Mutating a minibinder against a Kingella kingae HMA domain-containing protein

The target is an HMA domain-containing protein from Kingella kingae, possibly just one domain of it: MQSILVQHSGSEAMPCRITFYCLMKELFMAQSKFTVGGMGGKADADRLVEQTSSVAGVKFVNANHEGGYVVVTHGDDFDEAAFKAAVGAAGFSV

The starting design is an 83-residue minibinder: SDFREKVTELVIALLQDDPDALRRIMKEMIKEDPDRGFNFIQILMRKLGLEEEANKFWESGNPDKLSKDLMRKMVKKFRELMQ

Co-folded model of the target and the binder:
Amino acid sequence: MQSILVQHSGSEAMPCRITFYCLMKELFMAQSKFTVGGMGGKADADRLVEQTSSVAGVKFVNANHEGGYVVVTHGDDFDEAAFKAAVGAAGFSV
Amino acid sequence: SDFREKVTELVIALLQDDPDALRRIMKEMIKEDPDRGFNFIQILMRKLGLEEEANKFWESGNPDKLSKDLMRKMVKKFRELMQ
């Protein structure tokens, strides 16, 4: 059972035809995987997602507490050090 | 192969209205990098308006849940975005 919190940082002020362009842009965003210790259940995974979703450059954070990992979808401005600090501040190891 | 190259192949399958190719490419993405593959595919499902299907897929952790019916739904939704 995995926790998903979608952080909308996109500016979709354009009509339906531009939605295709926005989809293409998001599909090619980078994904980074981090091994995360200390998630004992879904509540921990939800808290990790909540605590890390506002980090610079983060678009999506998906946590798998059973597998002990998180996958971050992010832009080129992703602040990995800030992400790891946020994971630590939430009470997990990374 | 590079994960970005697989994303390119997947987009081509969507543009070609080819659900069989889409299913094969998605299974290959999961086989090569399960964590990134599952994550990418569930995000794509959500962006296509298939949020409930994305939740079930992500929760299952099982690439065999990429059914033919689901692939046809994804291609249909993608085609609707192009209109």
């Amino acid at each position: 059972m995995q926790s998903i919190l979608v952080q909308h940082s996109g500016s979709e002020a354009m009509p339906c035809r531009i939605t295709f362009y926005c989809l293409m842009k998001e599909l090619f965003m980078a994904q980074s995987k981090f091994t995360v210790g200390g998630m004992g259940g879904k509540a921990d995974a939800d808290r990790l997602v909540e605590q890390t979703s506002s980090v610079a450059g983060v678009k999506f954070v998906n946590a798998n507490h059973e597998g002990g990992y998180v996958v971050v979808t992010h832009g080129d401005d992703f602040d990995e050090a800030a992400f790891k600090a946020a994971v630590g501040a939430a009470g997990f190891s990374v | 192969s590079d994960f970005r190259e697989k994303v390119t192949e997947l987009v081509i399958a969507l543009l070609q209205d080819d659900p069989d190719a889409l299913r094969r490419i998605m299974k290959e993405m999961i086989k090569e990098d399960p964590d990134r593959g599952f994550n990418f595919i569930q995000i794509l499902m959500r962006k296509l308006g298939l949020e409930e299907e994305a939740n079930k897929f992500w929760e299952s952790g099982n690439p065999d849940k990429l059914s033919k019916d689901l692939m046809r739904k994804m291609v249909k939704k993608f085609r609707e975005l192009m209109q």

All structures and outcomes here are computed predictions, not laboratory measurements.

The first variant is K47M, in helix 3 of the binder. The starting design cannot be placed on the target with confidence, so K47 has no reliable contacts. Predicted binding is reduced. The mutant has no dependable pose either, which leaves no structural explanation, and the starting design remains the baseline.

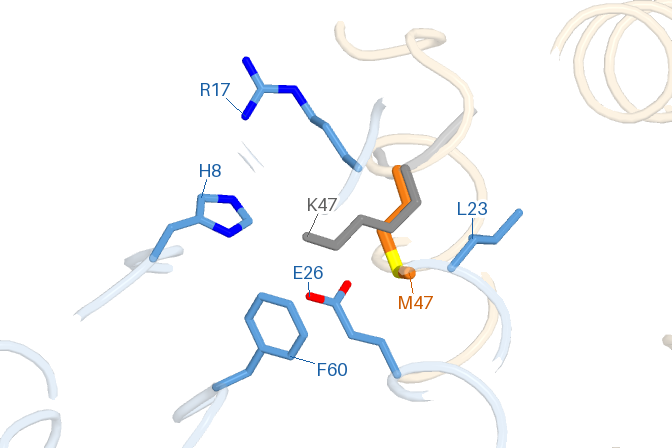
Binder K47M, with the old side chain in gray, the new one in orange, and target residues including L23, E26 and F60 in blue. Each close-up shows one of several predicted models, with close polar atoms joined by dashes; a bond that most other predictions lack is treated as absent in the text.

L44Y replaces a helix 3 leucine, whose partners are also unknown, with a larger aromatic residue. This reduces predicted binding. The binder's placement stays uncertain, so there is no telling what the ring meets, and the mutation is dropped.

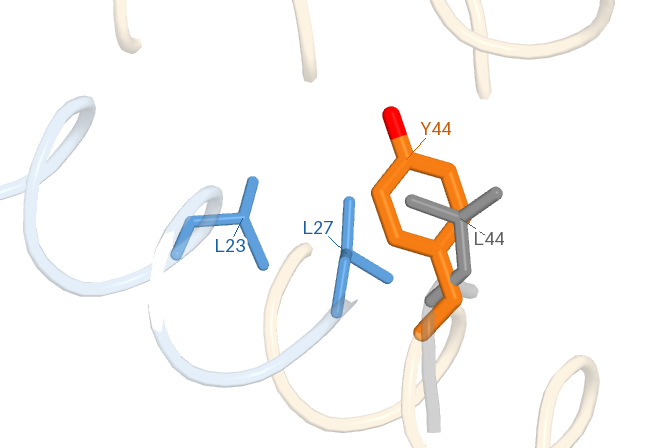
Binder L44Y with target L23 and L27.

The next variant pairs N39L with L44I, making one helix 3 position hydrophobic and changing the branching at another. Neither original residue has contacts that can be trusted. Predicted binding is reduced relative to the start. No convincing pose emerges, and the loss cannot be assigned to either mutation alone.

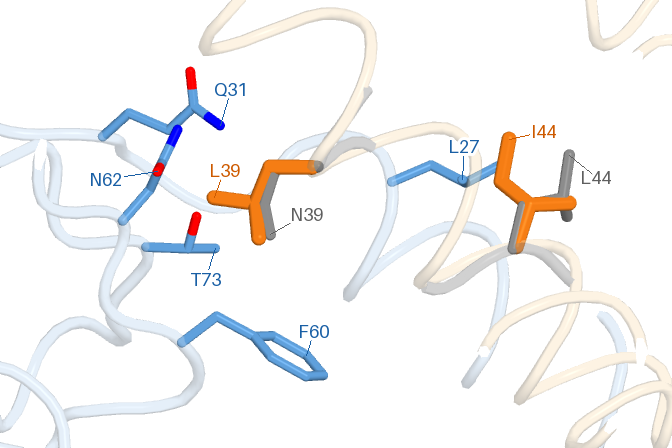
Binder N39L and L44I, with the old binder laid onto the new pose, beside target L27, Q31, F60, N62 and T73.

L44N puts a polar amide in place of the same leucine, still with no known partners. The result is reduced predicted binding, and the complex remains poorly defined. Asparagine is a poorer helix former than leucine, which may contribute, but no contacts are available to explain the result.

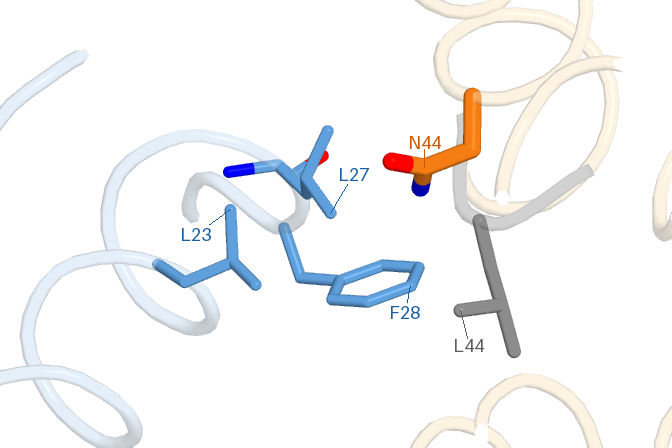
Binder L44N with target L23, L27 and F28.

Q42S shortens a polar side chain in helix 3, where the glutamine has no dependable contacts. Predicted binding is improved. Binder S42 donates or accepts a hydrogen bond with N62, on a strand of the target. A plausible reading is that the smaller residue lets the helix settle against the target's sheet while still offering a polar partner. Q42S is carried forward as the new baseline.

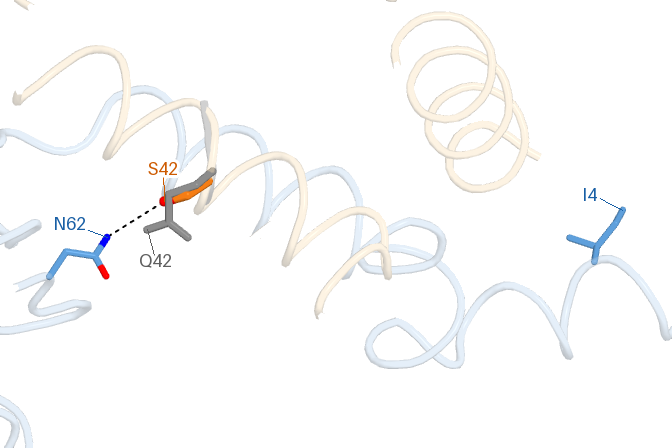
Binder Q42S with target I4 and N62.

I43Y and R46K come together, both in helix 3. In the baseline, I43 rests against target F60 and T73, while R46 has no lasting contact with the target. Predicted binding is greatly improved, and both mutations are kept. Y43 lies against target E26 and F60 and hydrogen bonds to E26, and K46 now leans on F60. Elsewhere, binder N39 gains contact with F60 as K47 loses it, and binder W58 meets target N64 and Y69. The gain may reflect better seating of the whole binder on the sheet, so neither mutation, nor the new hydrogen bond, can take the credit alone.

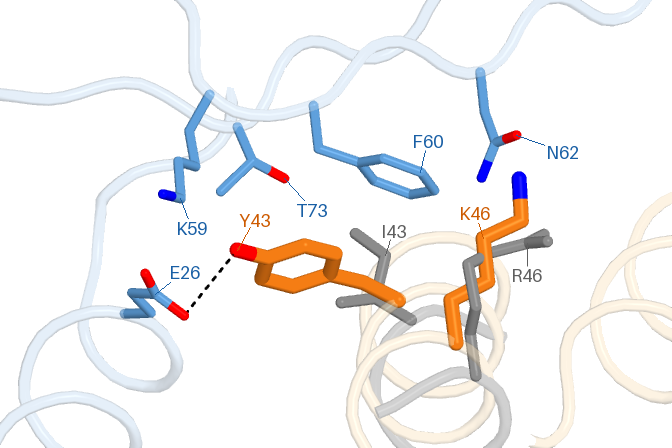
Binder I43Y and R46K with target E26, K59, F60, N62 and T73.

Another helix 3 pair is N39S with F40K. N39 hydrogen bonds to target Q31, N62 and T73 and touches F60 and V71, while F40 sits on target L27. Together they improve predicted binding and join the baseline. S39 keeps the bond to N62 and the contact with V71. K40 runs along target Q31 and hydrogen bonds to the backbone of L27 and M29. Binder R36 also gains a backbone hydrogen bond to Q31, although binder S42 loses its bond to N62 and binder E59 leaves target K42. Lysine may suit the exposed carbonyls at the end of the target helix, and serine may fit the sheet more closely, but their effects are not separated.

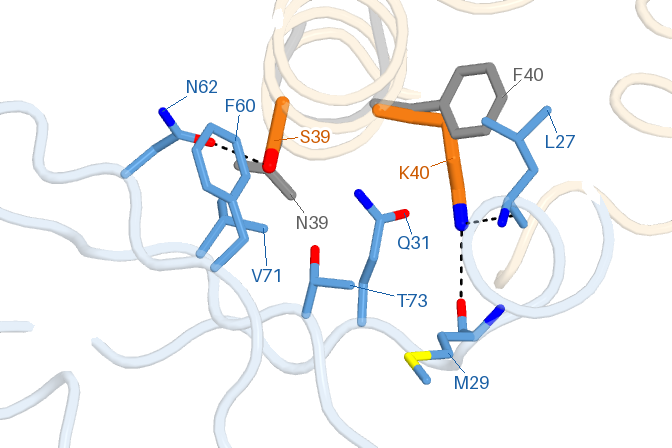
Binder N39S and F40K with target residues including L27, M29, Q31, N62 and V71.

R36S trims an arginine near the start of helix 3 that lies against target Q31 and bonds to it through its backbone. Predicted binding is sharply reduced. S36 only grazes target Q31 and V71, and a new hydrogen bond from binder S39 to Q31 does not make up the difference. Serine is probably too short to cover this part of the strand. R36 stays.

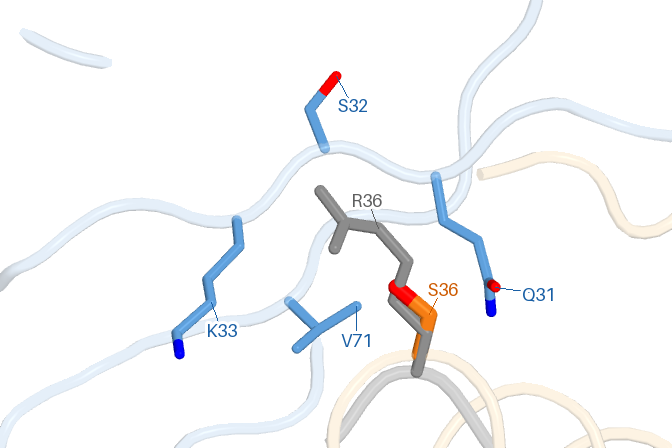
Binder R36S with target Q31, S32, K33 and V71.

Next door, D35P replaces an aspartate that touches target K33 and Y69, forming a salt bridge with the lysine and a hydrogen bond with the tyrosine. The change improves predicted binding. P35 gives up those polar interactions but stays against both residues, while binder K47 gains contact with target E26 and binder E59 returns to target K42. Proline is often comfortable in the first turn of a helix, and its rigid nonpolar ring may suit the tyrosine ring and the lysine's carbon chain. P35 becomes part of the baseline.

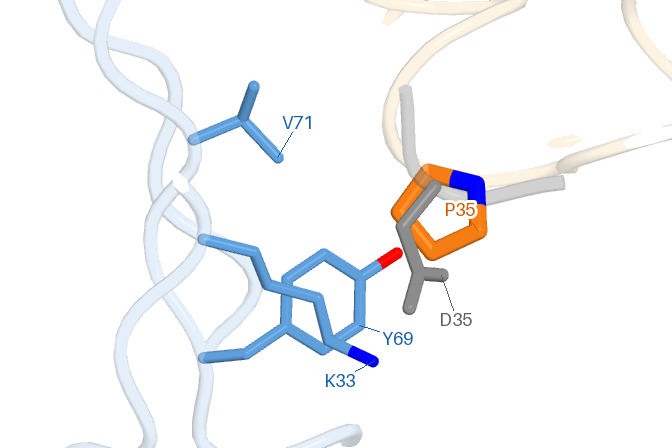
Binder D35P with target K33, Y69 and V71.

N62D alters the binder's own N62, a loop residue with no persistent target contact. Predicted binding is essentially unchanged. D62 finds no partner either, so the added charge is probably too far from the interface to matter. The mutation is not kept.

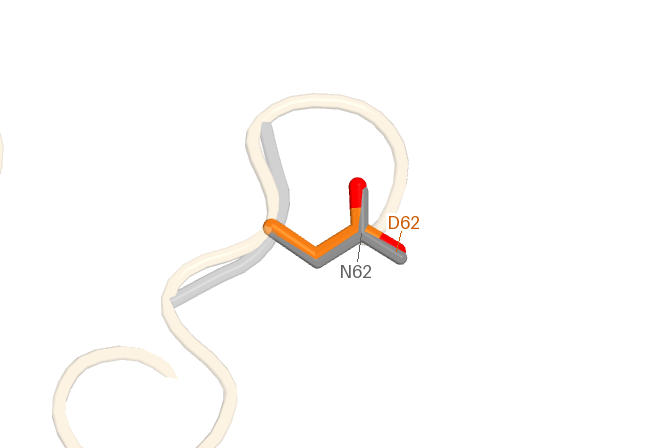
Binder N62D, with no target residue close enough to be drawn.

T8M and R36L are combined next. T8, in helix 1, just brushes target F28, and R36 has its packing and backbone hydrogen bond with target Q31. The pair leaves predicted binding about the same. M8 makes fuller contact with F28, while L36 preserves the interactions with Q31 and adds target V71. This suggests that position 36 needs bulk more than charge, though the two mutations could be offsetting each other. Neither is adopted.

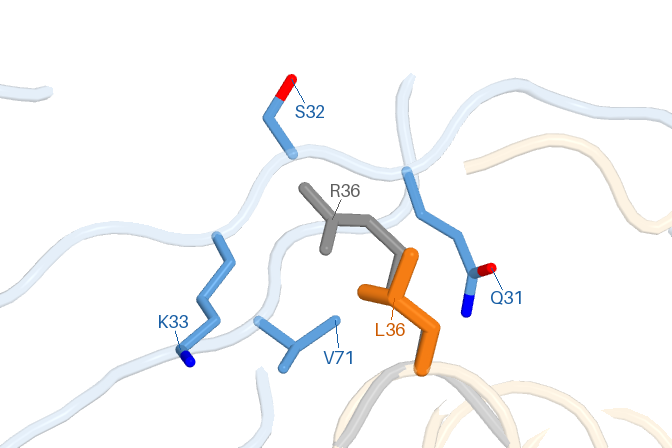
Binder R36L with target Q31, S32, K33 and V71.

R36K revisits the arginine on target Q31, this time with M74I, at a helix 5 position that does not steadily touch the target. There is no appreciable change in predicted binding. K36 retains the packing and the backbone bond, I74 stays out of contact, and binder E59 slips off target K42. Lysine seems long enough to stand in for arginine, in keeping with a size requirement. The baseline holds.

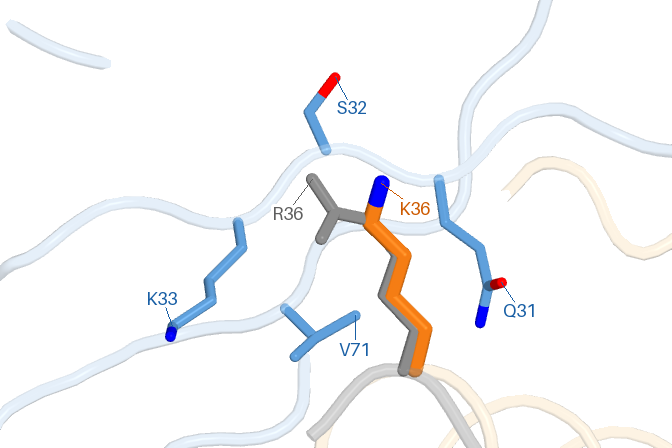
Binder R36K with target Q31, S32, K33 and V71.

In helix 4, E59W exchanges a glutamate that lies against target K42, and forms a salt bridge with it, for a large aromatic residue. Predicted binding stays level. W59 still touches K42, without the charge pairing, and neighboring W58 loses contact with target Y69. Either the salt bridge contributes little or the ring compensates for it. E59 is retained.

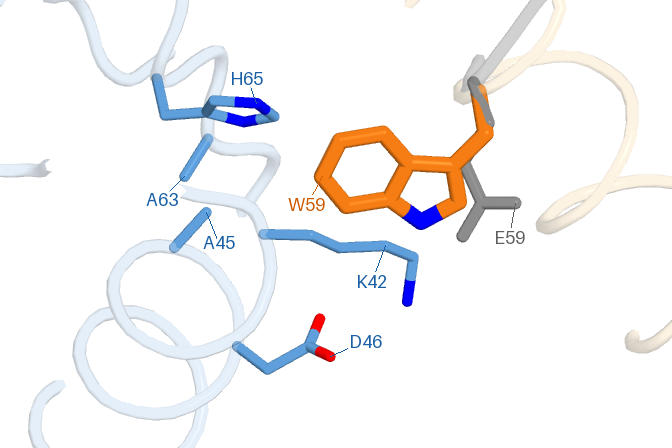
Binder E59W with target K42, A45, D46, A63 and H65.

Y43V shrinks the helix 3 tyrosine that contacts target E26, F60 and T73 and hydrogen bonds to E26. Predicted binding is about unchanged. V43 keeps only F60, but the surroundings adjust. Binder K47 picks up F60 as S42 loses it, binder S39 bonds to target Q31, and binder R36 now bonds to the backbone of Q31 in place of the bond made through its own backbone. The tyrosine's hydrogen bond therefore looks dispensable, perhaps because these shifts compensate. The baseline keeps Y43.

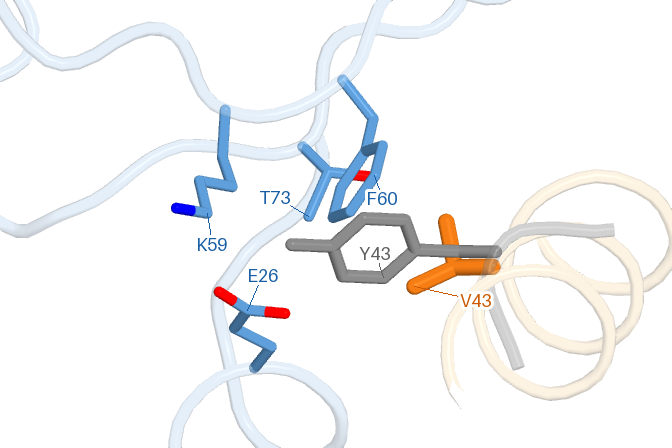
Binder Y43V with target E26, K59, F60 and T73.

F3Y adds a hydroxyl to a loop residue near the binder's N terminus that only skims target Q31. It makes no real difference to predicted binding. Y3 is just as marginal a contact, presumably too peripheral to use the hydroxyl, and is not carried forward.

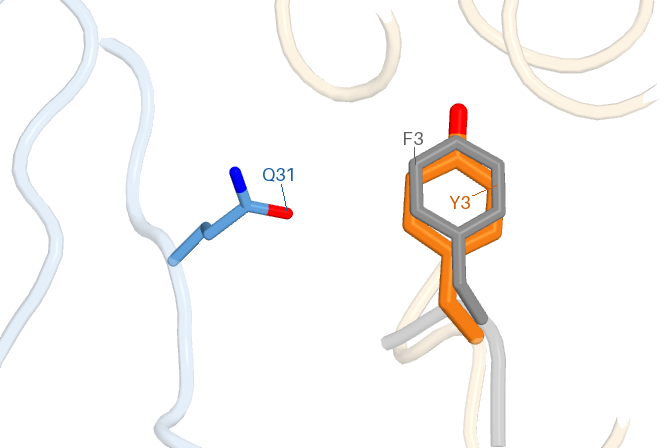
Binder F3Y with target Q31.

P35R puts a long, positively charged side chain where proline rests on target K33 and Y69. A large reduction in predicted binding follows. R35 still touches both residues, binder D33 gains a salt bridge with K33, and binder R36 bonds to the backbone of target Q31. However, R36 also comes close to the like charge of K33. Crowded positive charges, along with the loss of proline's rigidity, probably outweigh the new interactions. P35 stays.

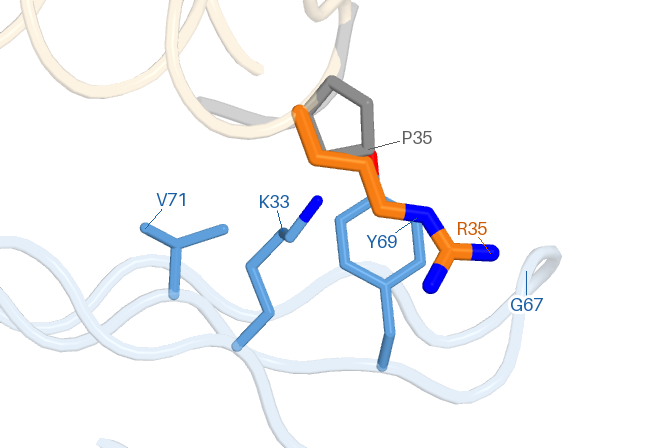
Binder P35R with target K33, G67, Y69 and V71.

S39T adds a methyl group to the helix 3 serine that hydrogen bonds to target N62 and sits against V71. Predicted binding is greatly reduced. T39 contacts target F60, N62 and V71 but lacks the hydrogen bond. Farther away, binder K47 loses its packing against target E26, and binder W58 loses target Y69. The site seems too tight for a branched side chain, which may nudge the helix out of place. The serine is retained.

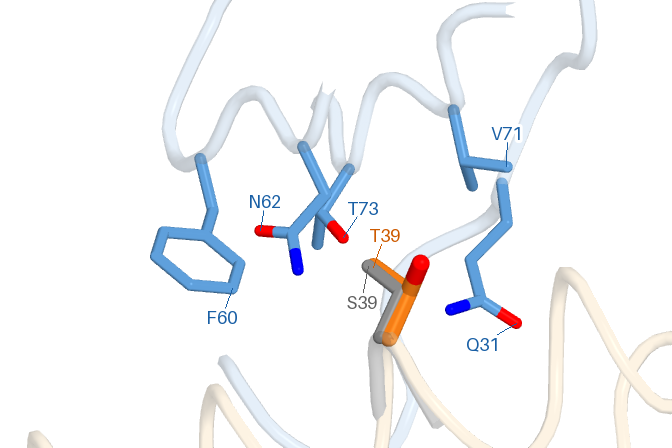
Binder S39T with target Q31, F60, N62, V71 and T73.

L81S swaps a helix 5 leucine that lies against target T19 for a small polar residue. Predicted binding is much the same. S81 hardly reaches T19, suggesting that this edge contact carries little weight, and the baseline is left as it is.

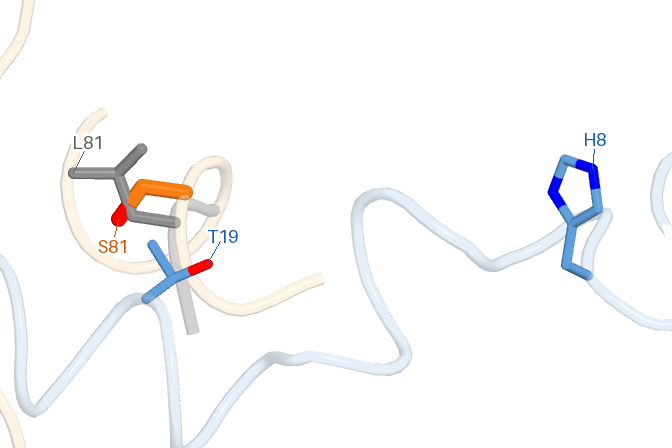
Binder L81S with target H8 and T19.

The best design overall carries D35P, N39S, F40K, Q42S, I43Y and R46K. Its predicted binding is greatly improved over the start, and its interface is modelled with confidence.

Its sequence is: SDFREKVTELVIALLQDDPDALRRIMKEMIKEDPPRGFSKISYLMKKLGLEEEANKFWESGNPDKLSKDLMRKMVKKFRELMQ

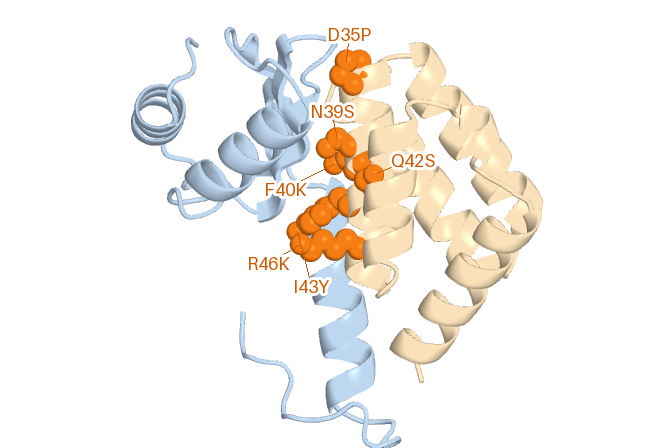
The whole final complex, with the target in pale blue, the binder in pale orange, and side chains that differ from the start as orange spheres.

For this target, the predictions favor a binder whose helix 3 lies close against the sheet and the end of the adjoining target helix. Binder position 35 does best with proline against target K33 and Y69. Position 36 appears to need enough side chain to cover target Q31, with arginine, lysine and leucine all serving in the variants tried. Position 39 favors a small, unbranched residue that hydrogen bonds to target N62, and serine is preferred to glutamine at position 42. Binder K40, reaching the backbone of target L27 and M29, and binder K46, on target F60, belong to the favored arrangement, though neither is tested alone. Position 43 accepts tyrosine or valine against F60.

Around that core, binder V7, V11, L15, L44, F78 and M82 cover the hydrophobic target helix face of F20, L23, M24, L27 and F28. Binder K47 pairs with target E26, and binder W58 lies across target N62, A63, N64 and Y69. These roles come from the modelled structure and are not tested by mutation in this pose. Binder positions 3, 59, 62 and 81 tolerate the changes tried without benefit. What the predictions most strongly disfavor is arginine at 35 beside the target's lysine, a side chain as short as serine at 36, and even the extra methyl of threonine at 39.